The target is an Rrf2 family transcriptional regulator from Spirochaetota: MFQVPTKTQYAIRALVHLVHAKSASVASIAEAEHIPSKYLEAILGKLKNAGLLISERGRNGGYRLAKDPTLIPMSEVVQATEGEIRLVECVDNAAVCILGEGCLPRHFWLGLKSAVDLYLESVTLAEIAGPETSST

The starting design is a 71-residue minibinder: GPISIEDVLDAITDDDEREDLRALYESIIDEGLYSDAFKDRVMLPVIEEFSDEEARELGLEFADELFERLQ

Co-folded model of the target and the binder:
């Protein structure tokens, strides 16, 4: 089964939260998104080091997006947390890895990876966050 | 004997994976995240994502022992 890494899933939820909140502390994001606080802090640190977040000073400081979410492709988010998405072979077991060298299904898996990469390049953080709900 | 957090951390060769587990473990202890639901939905998936098979096996055993003790 294909699965996005837990760290990447949490990073996406945290970033979507920040699109709407504009600025938020680690504690407030952890509470709202149900993410372990120390684990979230490590994830946000990686996102800051990748240039996606700016930390804010003060005891109640937090994070904000470093740039317009319409300018952040989802490929940049995934790369900031993982570097490279690995597909199905690691989920099934080691026997599939032996067949990976020169086997006919390899072309299929490379095509799937390319389709995933293309999709991630085509969608922005703003698009997955959706419009801010109006009102009071 | 019981597996310690340092036994698992020492088995992890990837620096990011090691830091991730350390941060997650600290959250479990500091925030009281002791339920089987948390183990199954968060800790086990993170350990299953480790690149090193020996670290995955040791980490899964550690997680079971840890949550039995904390409950």
């Amino acid at each position: 089964m294909f699965q996005v890494p837990t760290k990447t899933q949490y990073a996406i939820r945290a970033l979507v939260h920040l699109v709407h909140a504009k600025s938020a502390s680690v504690a407030s994001i952890a509470e709202a998104e149900h993410i372990p606080s120390k684990y979230l802090e490590a994830i946000l640190g990686k996102l800051k080091n990748a240039g996606l977040l700016i930390s804010e000073r003060g005891r109640n400081g937090g994070y904000r997006l470093a740039k317009d979410p319409t300018l952040i492709p989802m490929s940049e988010v995934v790369q900031a947390t993982e570097g490279e998405i690995r597909l199905v072979e690691c989920v099934d077991n080691a026997a599939v890895c032996i067949l990976g060298e020169g086997c006919l299904p390899r072309h299929f898996w490379l095509g799937l990876k390319s389709a995933v990469d293309l999709y991630l390049e085509s969608v922005t953080l703003a698009e997955i966050a959706g419009p801010e709900t109006s009102s009071t | 004997g019981p597996i310690s957090i340092e036994d698992v951390l020492d088995a992890i060769t990837d620096d990011d994976e090691r830091e991730d587990l350390r941060a997650l473990y600290e959250s479990i202890i500091d925030e009281g995240l002791y339920s089987d639901a948390f183990k199954d939905r968060v800790m086990l998936p993170v350990i299953e994502e480790f690149s090193d098979e020996e670290a995955r096996e040791l980490g899964l055993e550690f997680a079971d022992e840890l949550f039995e003790r904390l409950q």

The site on the target comprises the helical residues Thr6, Lys7, Tyr10, Ser37, Lys38, Tyr39, Ala42, Ile43 and Lys46, and the loop residues Val4, Pro5 and Pro36. The binder's second helix lies along target residues 36 to 46, while its third reaches Pro5, Thr6 and Tyr10. All structures here are computed, and every outcome is judged from those models rather than measured. Each variant mutates the best binder so far, called the template, and is compared with it.

## Variant 1: position 38

The predicted interaction between the target and the Phe38→Met variant benefits. In the binder's third helix, the flexible methionine packs against the target's Pro36 just as the aromatic ring did, while binder Ala23 loses its packing on the target's Lys38. These contacts do not explain the gain. The variant becomes the template.

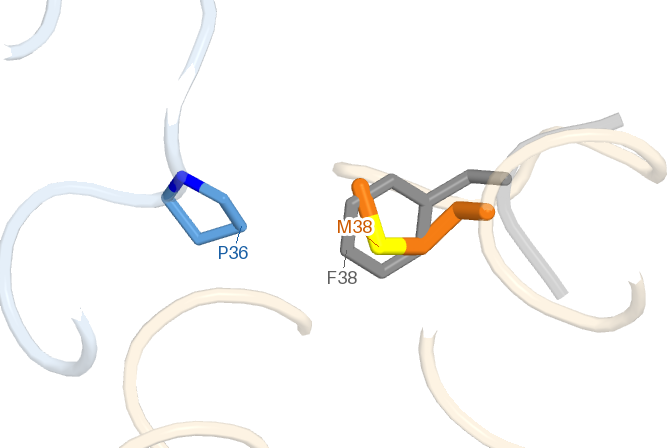
Phe38→Met beside Pro36, with the old side chain in gray, the new one in orange and target residues in blue. Here and below, any dashes link polar atoms that lie close in one sampled model; a bond that most other predictions lack is treated as absent in the text.

## Variant 2: positions 16, 20, 26 and 45

The Asp16→Asn + Asp20→Asn + Glu26→Tyr + Pro45→Gly variant is dropped, as it is predicted to bind far worse. No reliable complex emerges. In the template, Asp20 forms salt bridges with the target's Lys7 and Lys46, and Asp16 also touches Lys46. Removing three acids from a helix facing lysines may be costly, though no mutation is isolated.

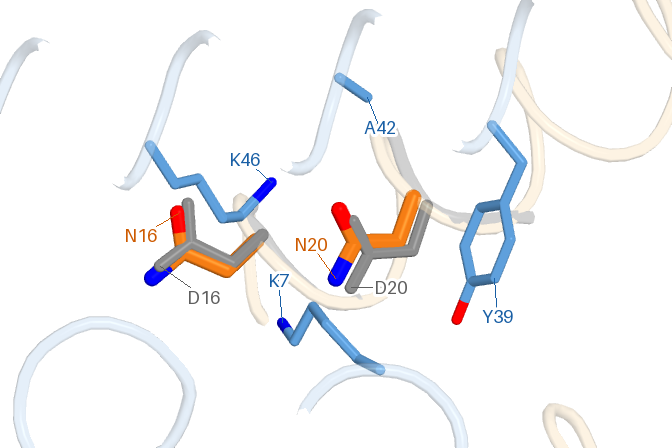
Asp20→Asn and Asp16→Asn, overlaid on the template's pose, with target Lys7, Tyr39, Ala42 and Lys46.

## Variant 3: positions 20, 24, 38 and 42

The Asp20→Asn + Leu24→Lys + Met38→Leu + Val42→Ala variant is predicted to bind the target far worse, and its placement is uncertain. Leu24 had packed on the target's Pro36 and Tyr39, ring surfaces probably ill suited to a charged lysine. The variant also neutralizes Asp20 and shortens Val42, which lay against the target's Tyr10.

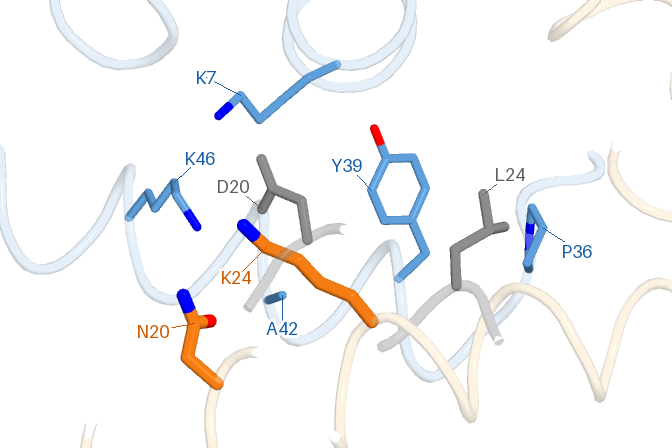
Asp20→Asn and Leu24→Lys, overlaid on the template's pose, near target Lys7, Pro36, Tyr39 and Lys46.

## Variant 4: position 26

The modelled interaction between the target and the Glu26→Met variant suffers badly, leaving no dependable pose. Glu26, in the second helix, only grazes the target's Lys38, so direct contact hardly accounts for this. Its negative charge may matter at longer range.

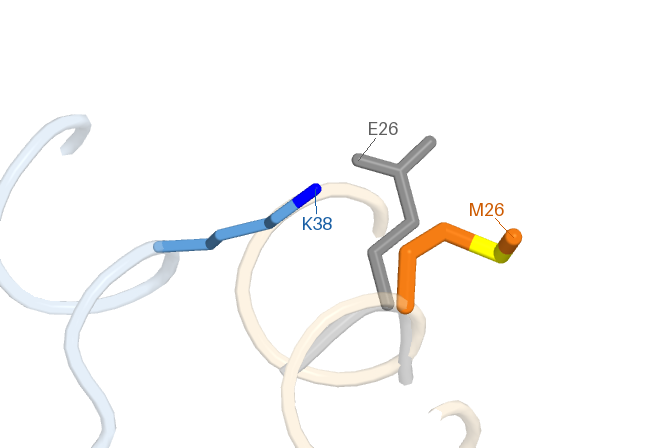
Glu26→Met, overlaid on the template's pose, beside target Lys38.

## Variant 5: positions 23, 24, 42 and 49

The Ala23→Val + Leu24→Phe + Val42→Phe + Glu49→Gln variant is discarded, with much weaker predicted binding. The model cannot place it confidently. Three side chains facing the target grow at once, which may crowd the interface. Glu49, which hydrogen-bonded to the backbone of the target's Thr6, also loses its charge.

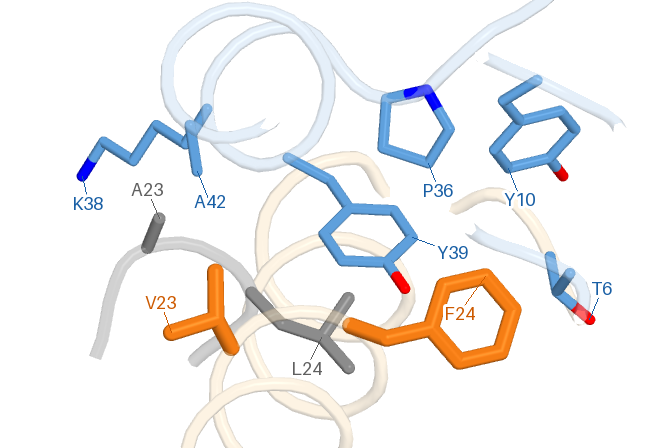
Leu24→Phe and Ala23→Val, with target residues including Pro36, Lys38, Tyr39 and Ala42.

## Variant 6: positions 20 and 40

The Asp20→Phe + Asp40→Glu variant is predicted to bind the target better. Asp20 had paired with the target's Lys7 and Lys46 and packed on Tyr39. Phenylalanine gives up the salt bridges but packs on all three, and on the target's Ala42 and Ile43 too. Lysine stems are hydrocarbon, so this patch can plausibly accommodate a nonpolar ring.

Position 40 makes no steady target contact as either acid, making Phe20 the likelier cause, although it is not tested alone. Both mutations enter the template.

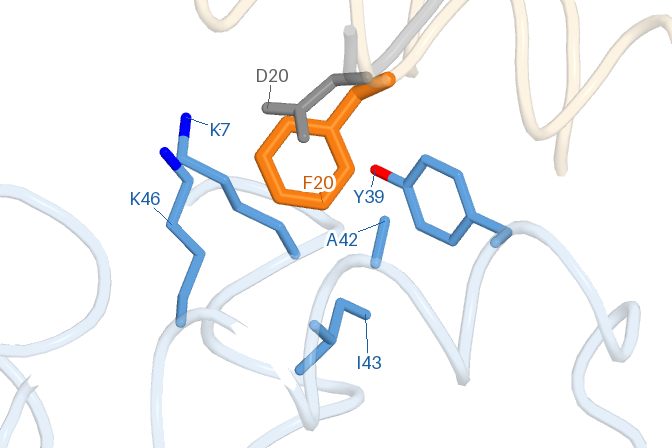
Asp20→Phe among target Lys7, Tyr39, Ala42, Ile43 and Lys46.

## Variant 7: positions 24 and 52

The computed interaction between the target and the Leu24→Met + Asp52→Gly variant suffers severely. Methionine keeps leucine's contact with the target's Tyr39 but loses Pro36, and binder Glu31 loses its hydrogen bond to the backbone of the target's Ser37. Position 52, in a loop, has no lasting target contact before or after. The template stands.

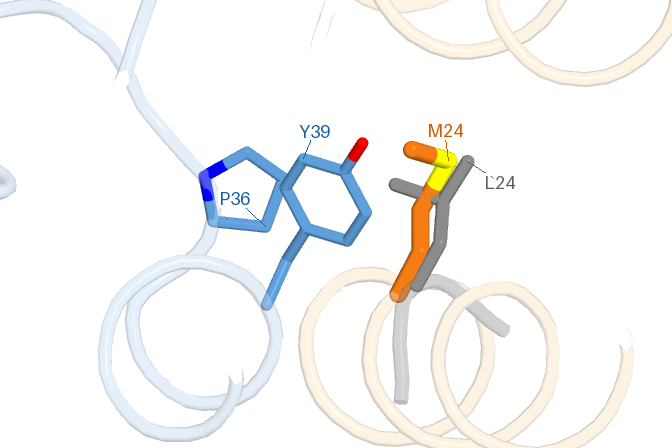
Leu24→Met with target Pro36 and Tyr39.

## Variant 8: positions 20 and 38

The Phe20→Asp + Met38→Gly variant is rejected, since it is expected to bind far worse. Aspartate recovers a salt bridge with the target's Lys7 but gives up Ala42, Ile43 and Lys46. Glycine has no side chain to lay on the target's Pro36 and may also loosen the binder's third helix. Either change could be responsible.

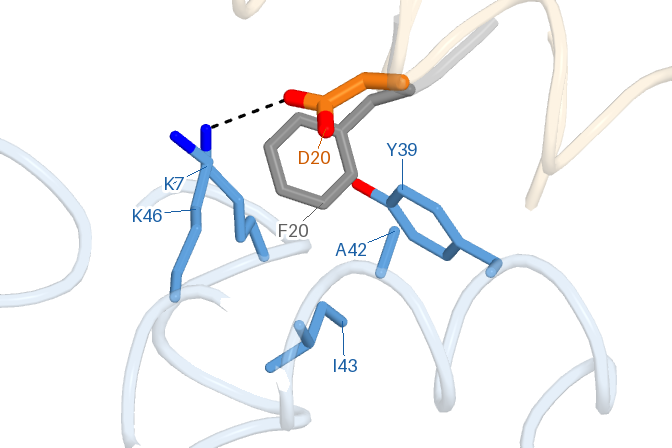
Phe20→Asp with target Lys7, Tyr39, Ala42, Ile43 and Lys46.

## Variant 9: position 24

The Leu24→Met variant is predicted to bind the target far worse. Again the side chain holds the target's Tyr39 and lets go of Pro36. This mutation is therefore enough for a large loss without Gly52, suggesting that, in this template, branched leucine spans the two rings better.

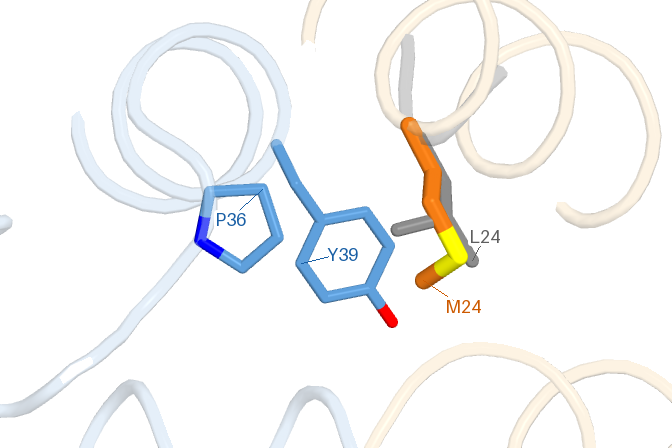
Leu24→Met beside target Pro36 and Tyr39.

## Variant 10: position 27

The predicted interaction between the target and the Ser27→Val variant suffers greatly, and no credible pose remains. Ser27 packs on the target's Pro36 and hydrogen-bonds to the backbone of Lys38. Valine is bulkier and lacks a hydroxyl, so it probably both crowds this spot and leaves the backbone without its partner.

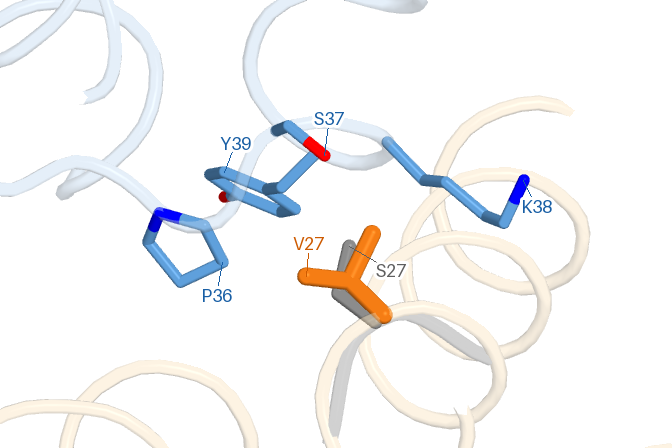
Ser27→Val, overlaid on the template's pose, with target Pro36, Ser37, Lys38 and Tyr39.

## Variant 11: positions 20 and 24

The Phe20→Glu + Leu24→Ile variant is set aside, with far poorer predicted binding and an unresolved pose. Glutamate could in principle pair with the target's Lys7 or Lys46, but would hardly replace the ring's broad packing. Isoleucine branches nearer the backbone than leucine and may fit the target's Pro36 and Tyr39 less well.

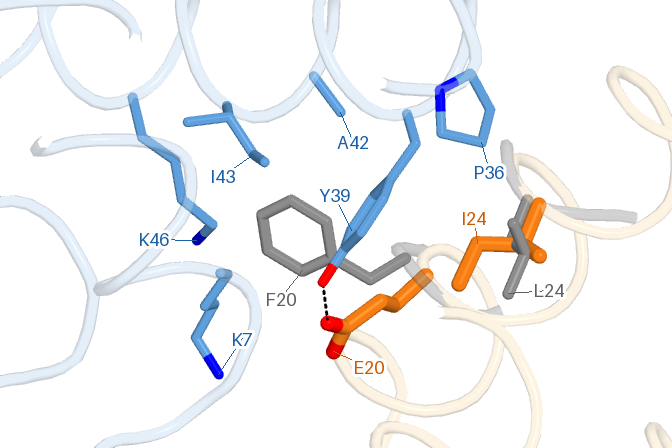
Phe20→Glu and Leu24→Ile, with target residues including Lys7, Pro36, Tyr39 and Lys46.

## Variant 12: positions 24, 30, 33 and 49

The Leu24→Glu + Asp30→Asn + Leu33→Phe + Glu49→Arg variant is expected to bind the target much worse, with no trustworthy model of the complex. Leu24 and Leu33 had both packed on the target's Pro36, Asp30 had formed a salt bridge with its Lys38, and Glu49 had hydrogen-bonded to its Thr6. Arginine cannot accept hydrogen bonds as glutamate does, but any of these changes could contribute.

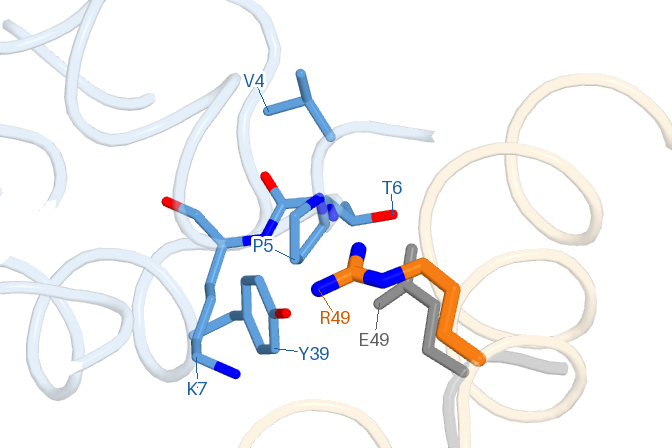
Glu49→Arg, overlaid on the template's pose, near target Val4, Pro5, Thr6 and Lys7.

## Variant 13: positions 16, 19, 20 and 26

The modelled interaction between the target and the Asp16→Asn + Glu19→Trp + Phe20→Asp + Glu26→Gln variant suffers heavily. Its position on the target is undetermined. The Phe20 ring disappears along with the charge that paired Asp16 with the target's Lys46. Tryptophan also adds bulk where Glu19 merely brushed the target's Ala42. Their effects cannot be separated.

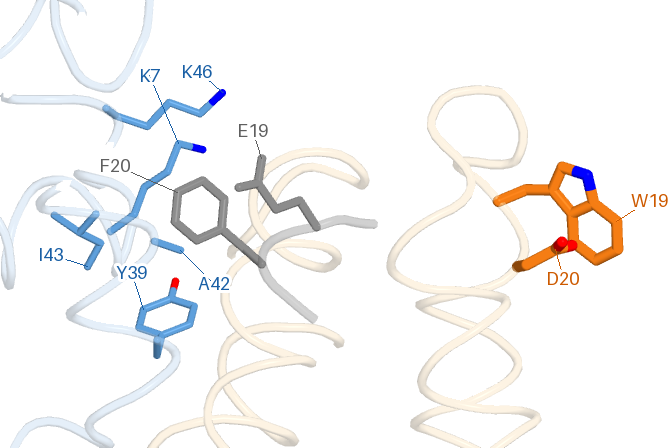
Phe20→Asp and Glu19→Trp, overlaid on the template's pose, near target Lys7, Tyr39, Ala42 and Lys46.

## Variant 14: positions 24, 38, 43 and 52

The Leu24→Met + Met38→Phe + Met43→Phe + Asp52→Gly variant is kept, as it is predicted to bind better. Met24 now packs on both Pro36 and Tyr39 of the target, and the restored Phe38 rests on Pro36. Binder Ser27 gains a hydrogen bond to the backbone of that Tyr39, although binder Val46 loses contact with it. Binder positions 43 and 52 make no steady target contact.

Because Met24 fared badly both alone and with Gly52, the difference points to Phe38, Phe43 or both, which may repack the binder and so reposition the methionine. All four mutations pass into the template.

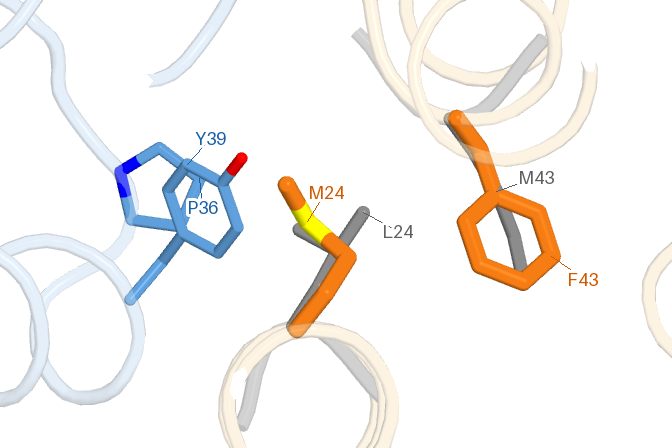
Leu24→Met and Met43→Phe, with target Pro36 and Tyr39.

## Variant 15: positions 19, 31, 45 and 46

The Glu19→Ile + Glu31→Leu + Pro45→Asn + Val46→Met variant is predicted to bind the target far worse and finds no convincing pose. Glu19 had formed a salt bridge with the target's Lys46, and Glu31 a hydrogen bond to the backbone of its Ser37. Aliphatic side chains can supply neither. The other two mutations, beside the target's Thr6, may add to the loss.

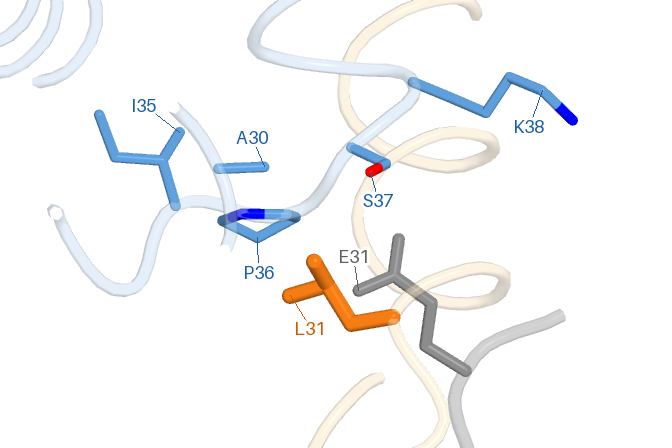
Glu31→Leu, overlaid on the template's pose, near target Pro36, Ser37 and Lys38.

## Variant 16: positions 27 and 31

The computed interaction between the target and the Ser27→Met + Glu31→Ser variant suffers sharply, and the pose becomes unreliable. Together, Ser27 and Glu31 had hydrogen-bonded to the target backbone at Ser37, Lys38 and Tyr39. Methionine lacks the hydroxyl, and serine is probably too short to stand in for glutamate.

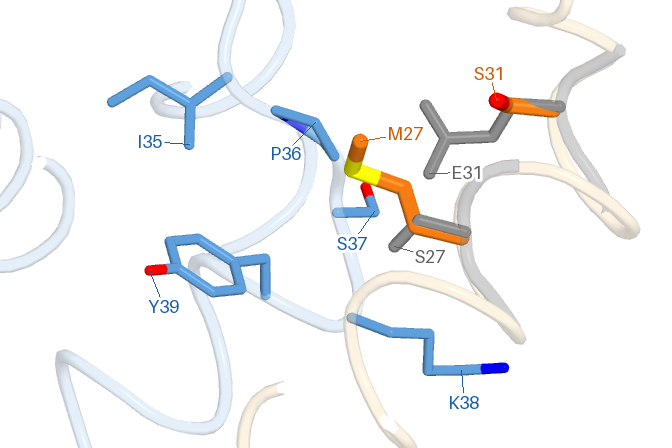
Ser27→Met and Glu31→Ser, overlaid on the template's pose, with target Pro36, Ser37, Lys38 and Tyr39.

## Variant 17: positions 16, 20, 24 and 49

The Asp16→Glu + Phe20→Trp + Met24→Ala + Glu49→Ile variant is dropped, with far weaker predicted binding and no well-defined complex. Position 16 keeps its charge, but tryptophan may overfill the space that Phe20 occupied. Alanine is probably too small to span the target's Pro36 and Tyr39, and isoleucine cannot reproduce the side-chain hydrogen bonds from Glu49 to the target's Thr6.

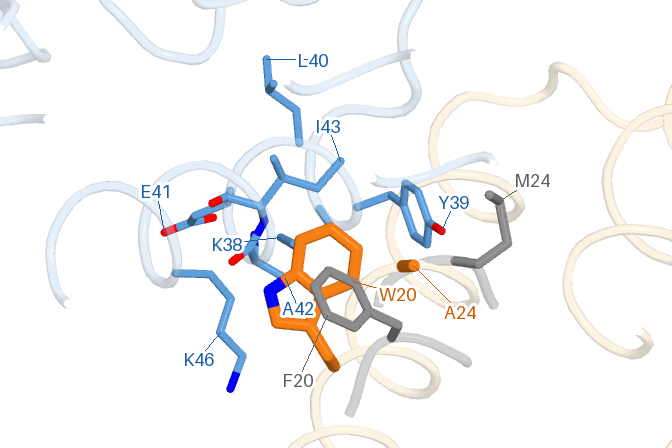
Phe20→Trp and Met24→Ala, overlaid on the template's pose, near target Tyr39, Ala42, Ile43 and Lys46.

## The resulting design

The best design overall is variant 14: GPISIEDVLDAITDDDEREFLRAMYESIIDEGLYSDAFKERVFLPVIEEFSGEEARELGLEFADELFERLQ

It differs from the start by Asp20→Phe + Leu24→Met + Asp40→Glu + Met43→Phe + Asp52→Gly. It is predicted to bind far better than the starting design, and its interface is modelled with confidence.

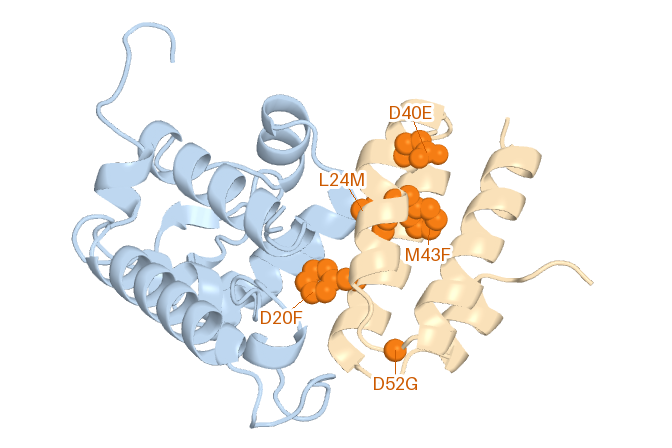
The final complex, with the target in pale blue, the binder in pale orange and side chains that differ from the start as orange spheres.

The predictions favor a nonpolar center with precise polar contacts around it. Phenylalanine at binder position 20 covers the target's Lys7, Tyr39, Ala42, Ile43 and Lys46. Binder positions 24, 33 and 38 surround the target's Pro36 with hydrophobic side chains. Position 24 should also reach the target's Tyr39, through leucine or, in the design carrying Phe38 and Phe43, methionine.

Around this center, the models favor a small hydroxyl at binder position 27 and glutamate at 31 for the target backbone from Ser37 to Tyr39, and glutamate at 49 for its Thr6. Binder Asp16 and Glu19 meet the target's Lys46, while Glu26 and Asp30 face its Lys38.

The clearest changes to avoid, each computed to be very costly alone, are Ser27→Val, Glu26→Met, and Leu24→Met without supporting changes in the third helix. Putting a charge at position 24, replacing Phe20 or removing the other acids at the interface also appears unfavorable, although that evidence comes only from combined mutations.